Q: What chemical problem does this site on the Actinomycetes phosphoenolpyruvate--glycerone phosphotransferase pose for a nanobody?

A: Its helices expose leucines and valines among acidic and basic side chains, so a binder must cover a greasy patch while accommodating nearby charges. All structures and binding changes here come from computation, not measurement.

Q: The target sequence is: MVGLVLVSHSAGLATEAVALVLGIAGRDPPVAAAGGTDDGRLGTSLDLIEAAVRAVDQGDGVVLVPDLGSSVLTCRLVEEPGRVVVADVPFVEGAIAAAVTAGTGASLADVLAAAEEARAFRKL

The starting nanobody is: QVQLVESGGGLVQAGGSLRLSCAASGYDVDSYNTGWFRQAPGKEREGVAAMGPGGAWTLYADSVKGRFTISRDKGKNTVYLQMDSLKPEDTATYYCAAYVKLRGEPWTTHWGQGTQVTVSS

Computed backbone of the complex, before any changes:
């Protein structure tokens, strides 16, 4: 399955986002949190993101889903073209779409495309 | 044995400019992602600018867009951060980082030691 890493400045937000996504996705796709700094403060950690990518990588690729634009910069440093890619999508809606699609055994390209559809989602 | 060495920091007046250098050894800077980060006292380290292999893409934090420019020199194996219109809020230790795969090793993040930038009002 394609793996997902949910990246946030907040460790608590990243952890709860993973729990929400796995609760909805149903197929138990590989999803991990990378939130906060190494010592749990507000921020991002390249080392935590790198470790989360390794934890979810099953050989079918990994999608990184950042919560904010400042998290995108850190995520792009660990991109590997065609294998580890950043999805520039809404954090929750994009992560859910990616996880549901990953759970079907879909390709990295299809998981990323599903996440990108969330850009058009509205609540009202 | 990847090594990153930052230089070019210093004291500058607000509105001034500095150019930081990140001299890389043990790998080709043009083959991997490079980023600049900064950390002010009592704050978290934050991403400032990043560049893909061969300069294929660049990204900036919103707080520095239009003022900072990341670039590289292949011949010197060096990545630069040009910082213009500097503000007191830009005062921090600046670090470069690269995400590198050496033969027979996993992808690994490497950090420089940092260079201090101080912007006085």
């Amino acid at each position: 399955m394609v793996g997902l890493v949910l990246v946030s400045h907040s460790a608590g937000l990243a952890t709860e986002a993973v729990a929400l996504v796995l609760g909805i996705a149903g197929r138990d796709p590989p999803v991990a949190a990378a939130g906060g700094t190494d010592d749990g403060r507000l921020g991002t950690s390249l080392d935590l993101i790198e470790a989360a990518v390794r934890a979810v990588d099953q050989g079918d690729g990994v999608v990184l889903v950042p919560d904010l634009g400042s998290s995108v910069l850190t995520c792009r440093l660990v991109e590997e073209p065609g294998r580890v890619v950043v999805a520039d999508v809404p954090f929750v809606e994009g992560a859910i779409a990616a996880a549901v699609t990953a759970g079907t055994g879909a390709s990295l390209a299809d998981v990323l495309a599903a996440a990108e559809e969330a850009r058009a989602f509205r609540k009202l | 044995q990847v090594q990153l060495v930052e230089s070019g920091g210093g004291l500058v007046q607000a509105g001034g400019s500095l150019r930081l250098s990140c001299a890389a050894s043990g790998y080709d800077v043009d083959s991997y992602n490079t980023g600049w980060f900064r950390q002010a006292p009592g704050k978290e380290r934050e991403g400032v600018a990043a560049m893909g292999p061969g300069g294929a893409w660049t990204l900036y934090a919103d707080s520095v867009k239009g003022r900072f420019t990341i670039s590289r020199d292949k011949g010197k194996n060096t990545v630069y951060l040009q910082m213009d219109s500097l503000k007191p809020e830009d005062t921090a230790t600046y670090y470069c980082a690269a995400y590198v795969k050496l033969r027979g090793e996993p992808w690994t993040t490497h950090w420089g030691q940092g260079t201090q930038v101080t912007v006085s009002s």

Numbering runs sequentially along each chain, with no antibody scheme. What happens on mutating the nanobody's leucine 59 to proline and threonine 109 to serine?

A: Leu59, in CDR2, rests on target Leu73 and Arg76. Thr109, in CDR3, touches target Leu46 and hydrogen-bonds to Glu50. The candidate ranks far lower, with no reliable pose. Proline may distort the backbone and serine loses a methyl group, but their effects cannot be separated.

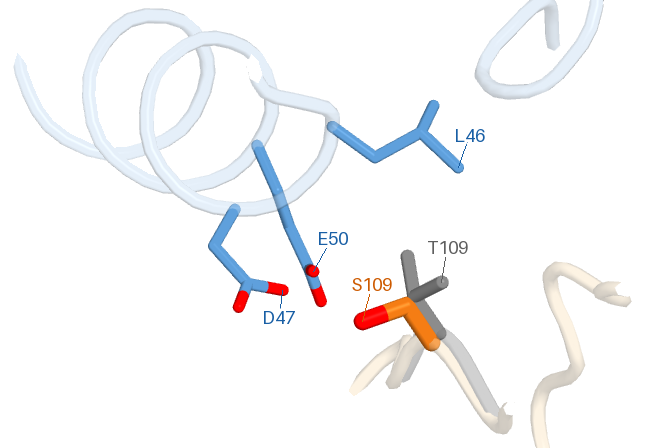
Threonine 109 to serine, overlaid on the parent's pose, with the old side chain gray, the new one orange, and target Leu46, Asp47 and Glu50 blue. These views use one predicted model apiece and draw its polar contacts as dashes; a bond that most other predictions lack is treated as absent in the text.

Q: What about threonine 109 to valine?

A: Threonine's hydroxyl bonds to target Glu50, close to Leu46. This is a far better predicted binder and becomes the parent. Val109 packs against both residues and hydrogen-bonds to Glu50 through its backbone. Valine keeps threonine's branched shape, and a methyl probably suits the neighboring leucine better than a hydroxyl does.

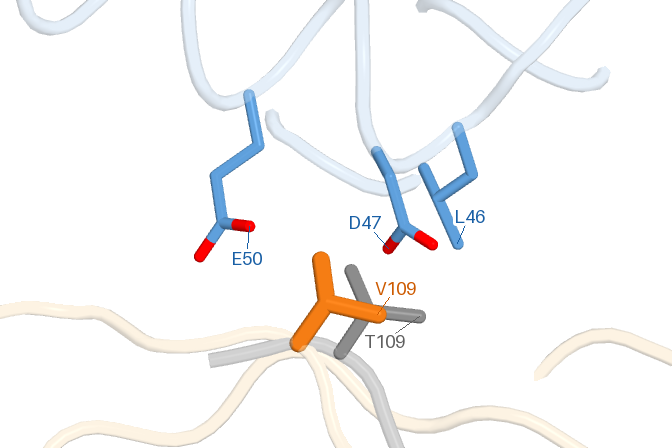
Threonine 109 to valine, beside target Leu46, Asp47 and Glu50.

Q: And tyrosine 99 to tryptophan?

A: In this parent, CDR3's Tyr99 lies against target Leu77, Val78 and Glu80, hydrogen-bonding to the last. The ranking drops sharply, and the placement is uncertain. The larger ring may fit poorly or miss that bond.

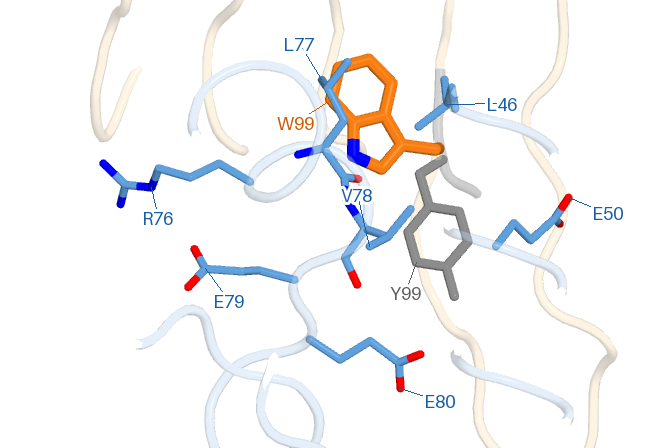
Tyrosine 99 to tryptophan, overlaid on the parent's pose near target Leu77, Val78 and Glu80.

Q: Tyrosine 99 to phenylalanine?

A: This removes only the hydroxyl from the ring that meets target Glu80. The result is a much poorer predicted binder with no dependable pose, suggesting that a polar tip matters beside this acid.

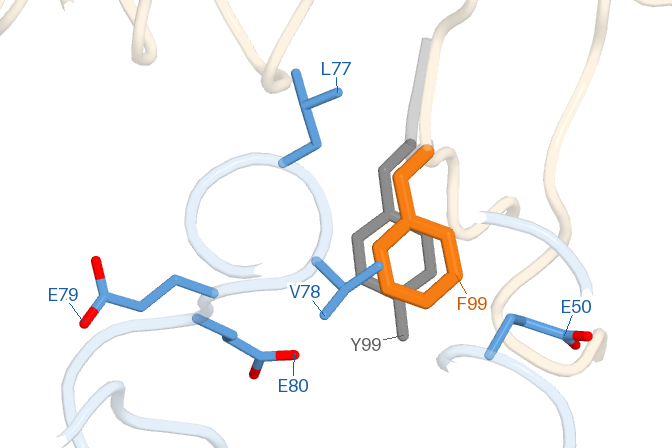
Tyrosine 99 to phenylalanine, with target Leu77, Val78 and Glu80.

Q: Glycine 35 to aspartate, with leucine 59 to phenylalanine?

A: Gly35, in CDR1, grazes target Leu77, while Leu59 contacts Leu73 and Arg76. The pair ranks far below the parent, and the model cannot settle on a complex. A charge beside leucine or a crowding ring could be responsible.

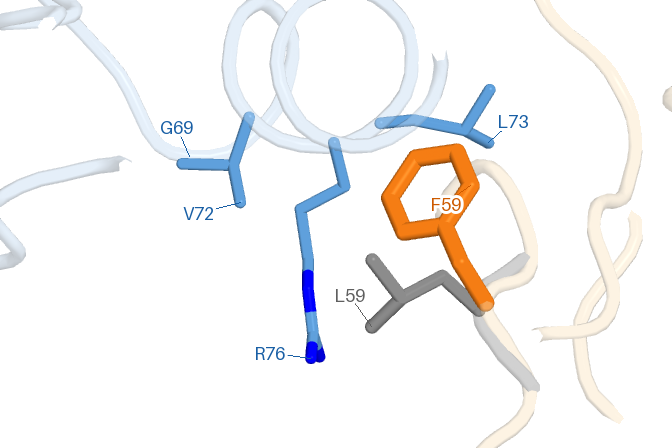
Leucine 59 to phenylalanine, overlaid on the parent's pose near target Val72, Leu73 and Arg76.

Q: How does tryptophan 57 to tyrosine fare?

A: Trp57, in CDR2, leans on target Arg76. The candidate ranks much lower, and its pose is doubtful. Arginine often lies well against a broad aromatic face, and tyrosine may offer too little surface.

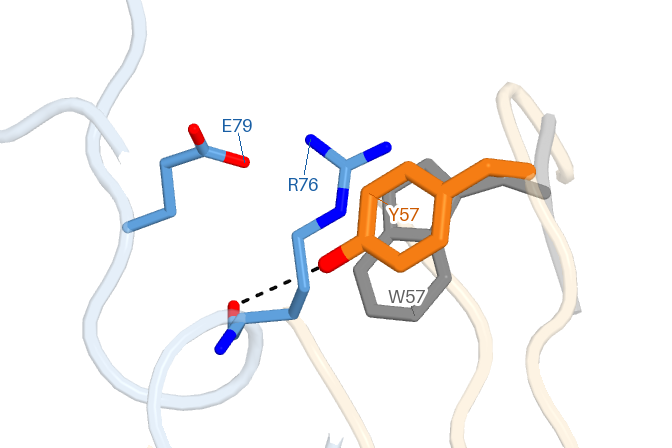
Tryptophan 57 to tyrosine, beside target Arg76 and Glu79.

Q: Asparagine 33 to methionine, with tyrosine 99 to valine?

A: Asn33, in CDR1, hydrogen-bonds to the target backbone at Arg76 and Leu77 and packs against Leu77; Tyr99 bonds to target Glu80. Together they give a far poorer predicted binder, without a trustworthy pose. Both replacements remove hydrogen-bonding groups, so either may contribute.

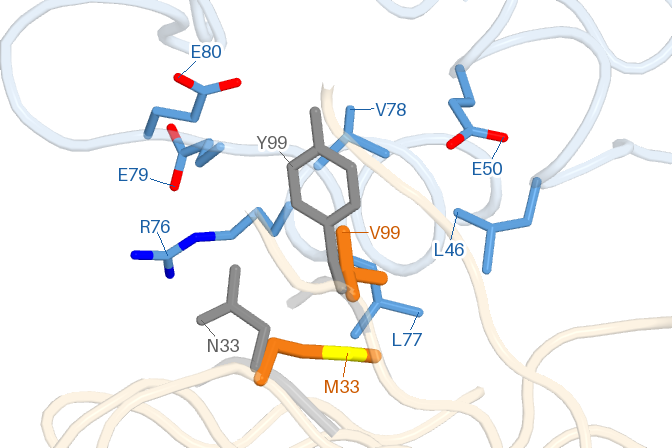
Tyrosine 99 to valine and asparagine 33 to methionine, overlaid on the parent's pose near target Arg76, Leu77 and Glu80.

Q: Threonine 108 to phenylalanine?

A: Thr108, in CDR3, only brushes target Glu50 and Arg54. The candidate falls far in rank and cannot be placed reliably. Such light contacts explain little, though a bulky ring might disturb the loop.

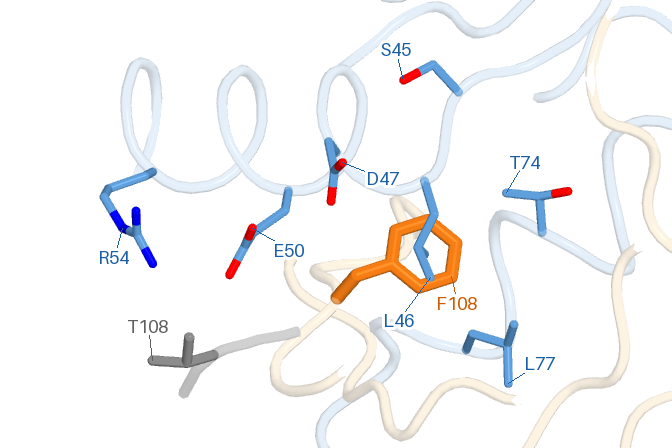
Threonine 108 to phenylalanine, overlaid on the parent's pose near target Leu46, Glu50 and Arg54.

Q: What of alanine 50 to tyrosine?

A: The nanobody's Ala50, in CDR2, nestles against target Leu73 and Leu77. This one ranks far lower, with no convincing arrangement of the chains. A space that suits a methyl probably cannot hold a ring.

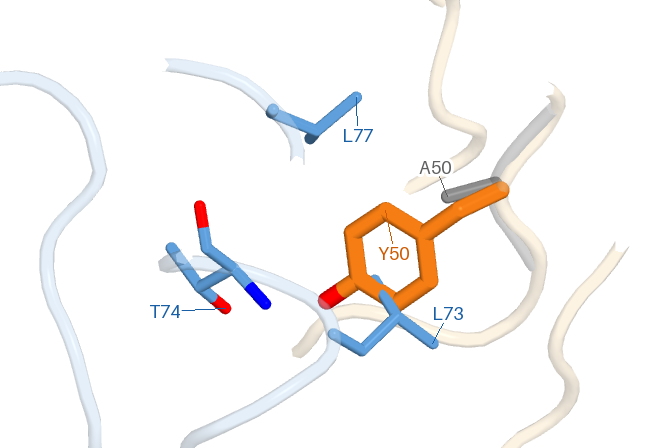
Alanine 50 to tyrosine, overlaid on the parent's pose near target Leu73, Thr74 and Leu77.

Q: Tyrosine 99 to phenylalanine, with valine 109 to threonine?

A: Tyr99 bonds to target Glu80, and Val109 covers Leu46 and Glu50. The combination is a much poorer predicted binder with an unresolved pose. That agrees with the earlier comparisons, which disfavor each replacement separately.

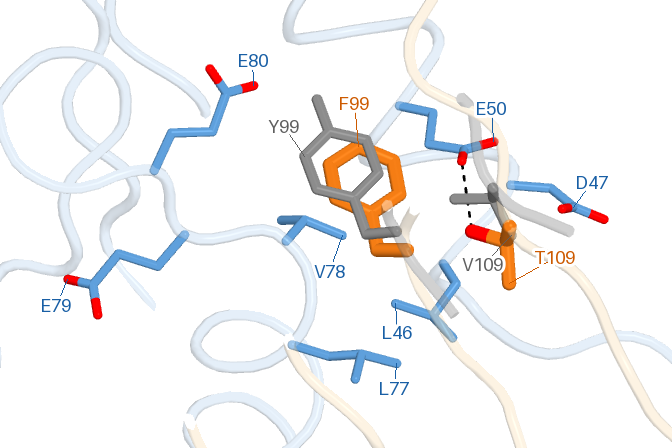
Tyrosine 99 to phenylalanine and valine 109 to threonine, with target Leu46, Glu50 and Glu80.

Q: Asparagine 33 to leucine, with leucine 59 to isoleucine?

A: Asn33 bonds to the target's backbone, and Leu59 sits on its Leu73 and Arg76. The parent ranks far above this candidate, whose placement is unclear. Leucine cannot make asparagine's side-chain bonds and isoleucine branches differently, but neither mutation is tested alone.

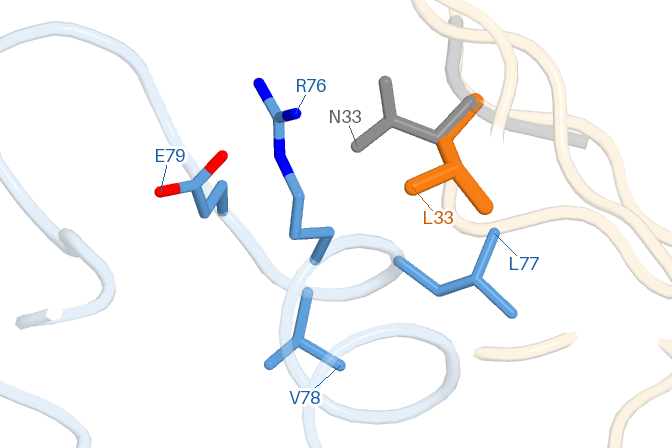
Asparagine 33 to leucine, overlaid on the parent's pose near target Arg76 and Leu77.

Q: Asparagine 33 to serine, with valine 109 to threonine?

A: Asn33 reaches the target backbone at Arg76 and Leu77, while Val109 meets Leu46 and Glu50. The candidate ranks much lower. Ser33 still touches target Leu77 but loses the backbone bonds. Thr109 gains a side-chain hydrogen bond to target Glu50, and Tyr99 now packs on that glutamate. The lost bonds may matter, but Thr109 is already disfavored, so serine's share is unknown.

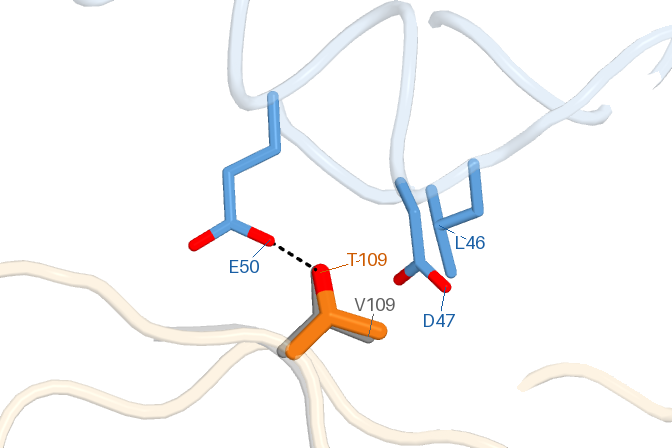
Valine 109 to threonine, beside target Leu46, Asp47 and Glu50.

Q: Glycine 35 to leucine, with threonine 108 to glycine?

A: Both make only glancing contact, Gly35 with target Leu77 and Thr108 with Glu50 and Arg54. A far poorer predicted binder results, with no secure pose. The contacts do not explain it; crowding at 35 or a looser CDR3 are possibilities.

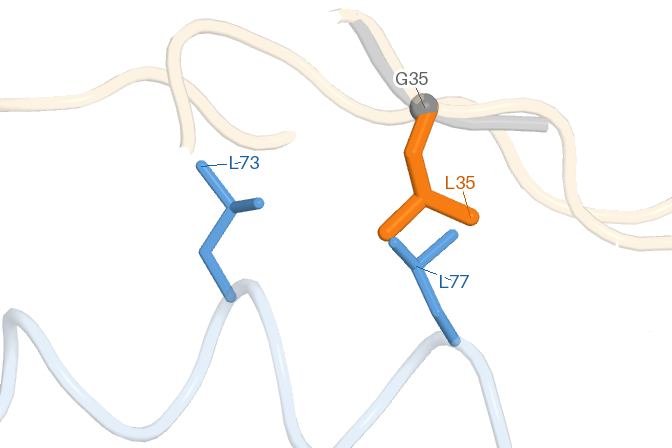
Glycine 35 to leucine, overlaid on the parent's pose near target Leu73 and Leu77.

Q: Alanine 50 to serine, with valine 109 to alanine?

A: Ala50 touches target Leu73 and Leu77, and Val109 touches Leu46 and Glu50. The rank falls steeply, and no credible complex emerges. Either a hydroxyl among the leucines or reduced cover over Leu46 could weaken the packing.

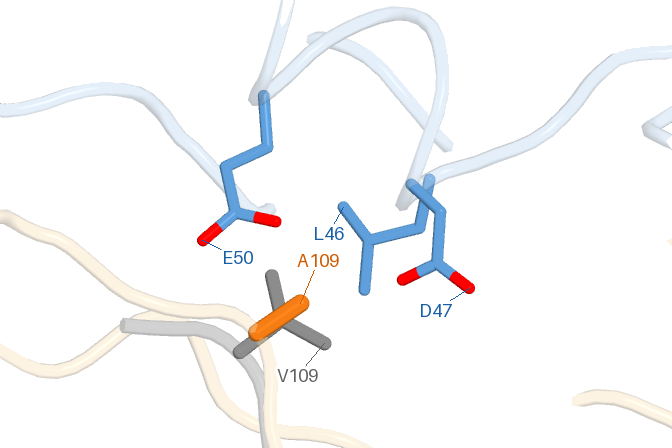
Valine 109 to alanine, beside target Leu46, Asp47 and Glu50.

Q: Proline 53 to tryptophan, with tyrosine 99 to lysine?

A: Pro53, in CDR2, has no consistent target contact. Tyr99 lies on target Leu77, Val78 and Glu80, bonding to Glu80. This candidate is a better predicted binder and becomes the parent.

Trp53 packs against target Pro81. Lys99 forms salt bridges with target Glu50 and Glu80 and hydrogen-bonds to the Val78 backbone, though it also nears the positive Arg54. Leu59 gains contact with target Val72, and Trp107 with Pro81. Meanwhile, Asn33 loses its bond to the target's Leu77 backbone, and Val109 its backbone bond to Glu50. Charge pairing and added packing plausibly outweigh these costs, but neither mutation can be credited alone.

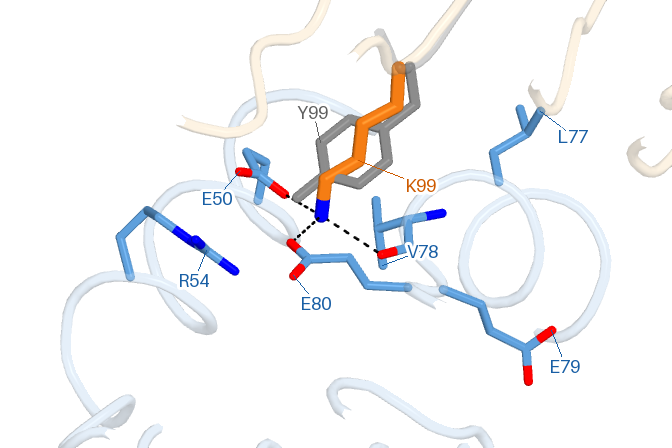
Tyrosine 99 to lysine, among target Glu50, Arg54, Val78 and Glu80.

Q: Which design is best overall?

A: That one, carrying Trp53, Lys99 and Val109. It ranks far higher than the start, and its interface is confidently predicted. Its sequence is: QVQLVESGGGLVQAGGSLRLSCAASGYDVDSYNTGWFRQAPGKEREGVAAMGWGGAWTLYADSVKGRFTISRDKGKNTVYLQMDSLKPEDTATYYCAAKVKLRGEPWTVHWGQGTQVTVSS

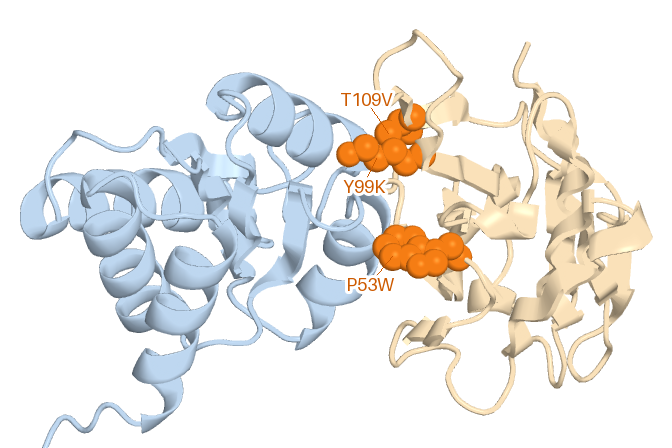
The whole final complex, with the target pale blue, the nanobody pale orange and side chains that differ from the start as orange spheres.

Q: What does this target want from a binder?

A: The predictions favor close nonpolar cover for the target's Leu46, Leu73 and Leu77. The nanobody supplies it with Val109, a small Ala50, Leu59, and the framework's Phe37 and Trp111. Valine over threonine at 109 is the clearest single gain.

Around that patch, they favor tryptophan at 57 against target Arg76 and a long, polar-tipped side chain at 99 reaching target Glu80. Lysine there, paired with Trp53 on target Pro81, ranks best. The best design also keeps Asn33 bonded to the target's Arg76 backbone and Trp107 bonded to Glu80.

The predictions argue against large rings at nanobody positions 50 and 108, and against phenylalanine or tryptophan at 99. Replacing Asn33, Gly35 or Leu59 also looks risky, although that evidence comes only from paired mutations.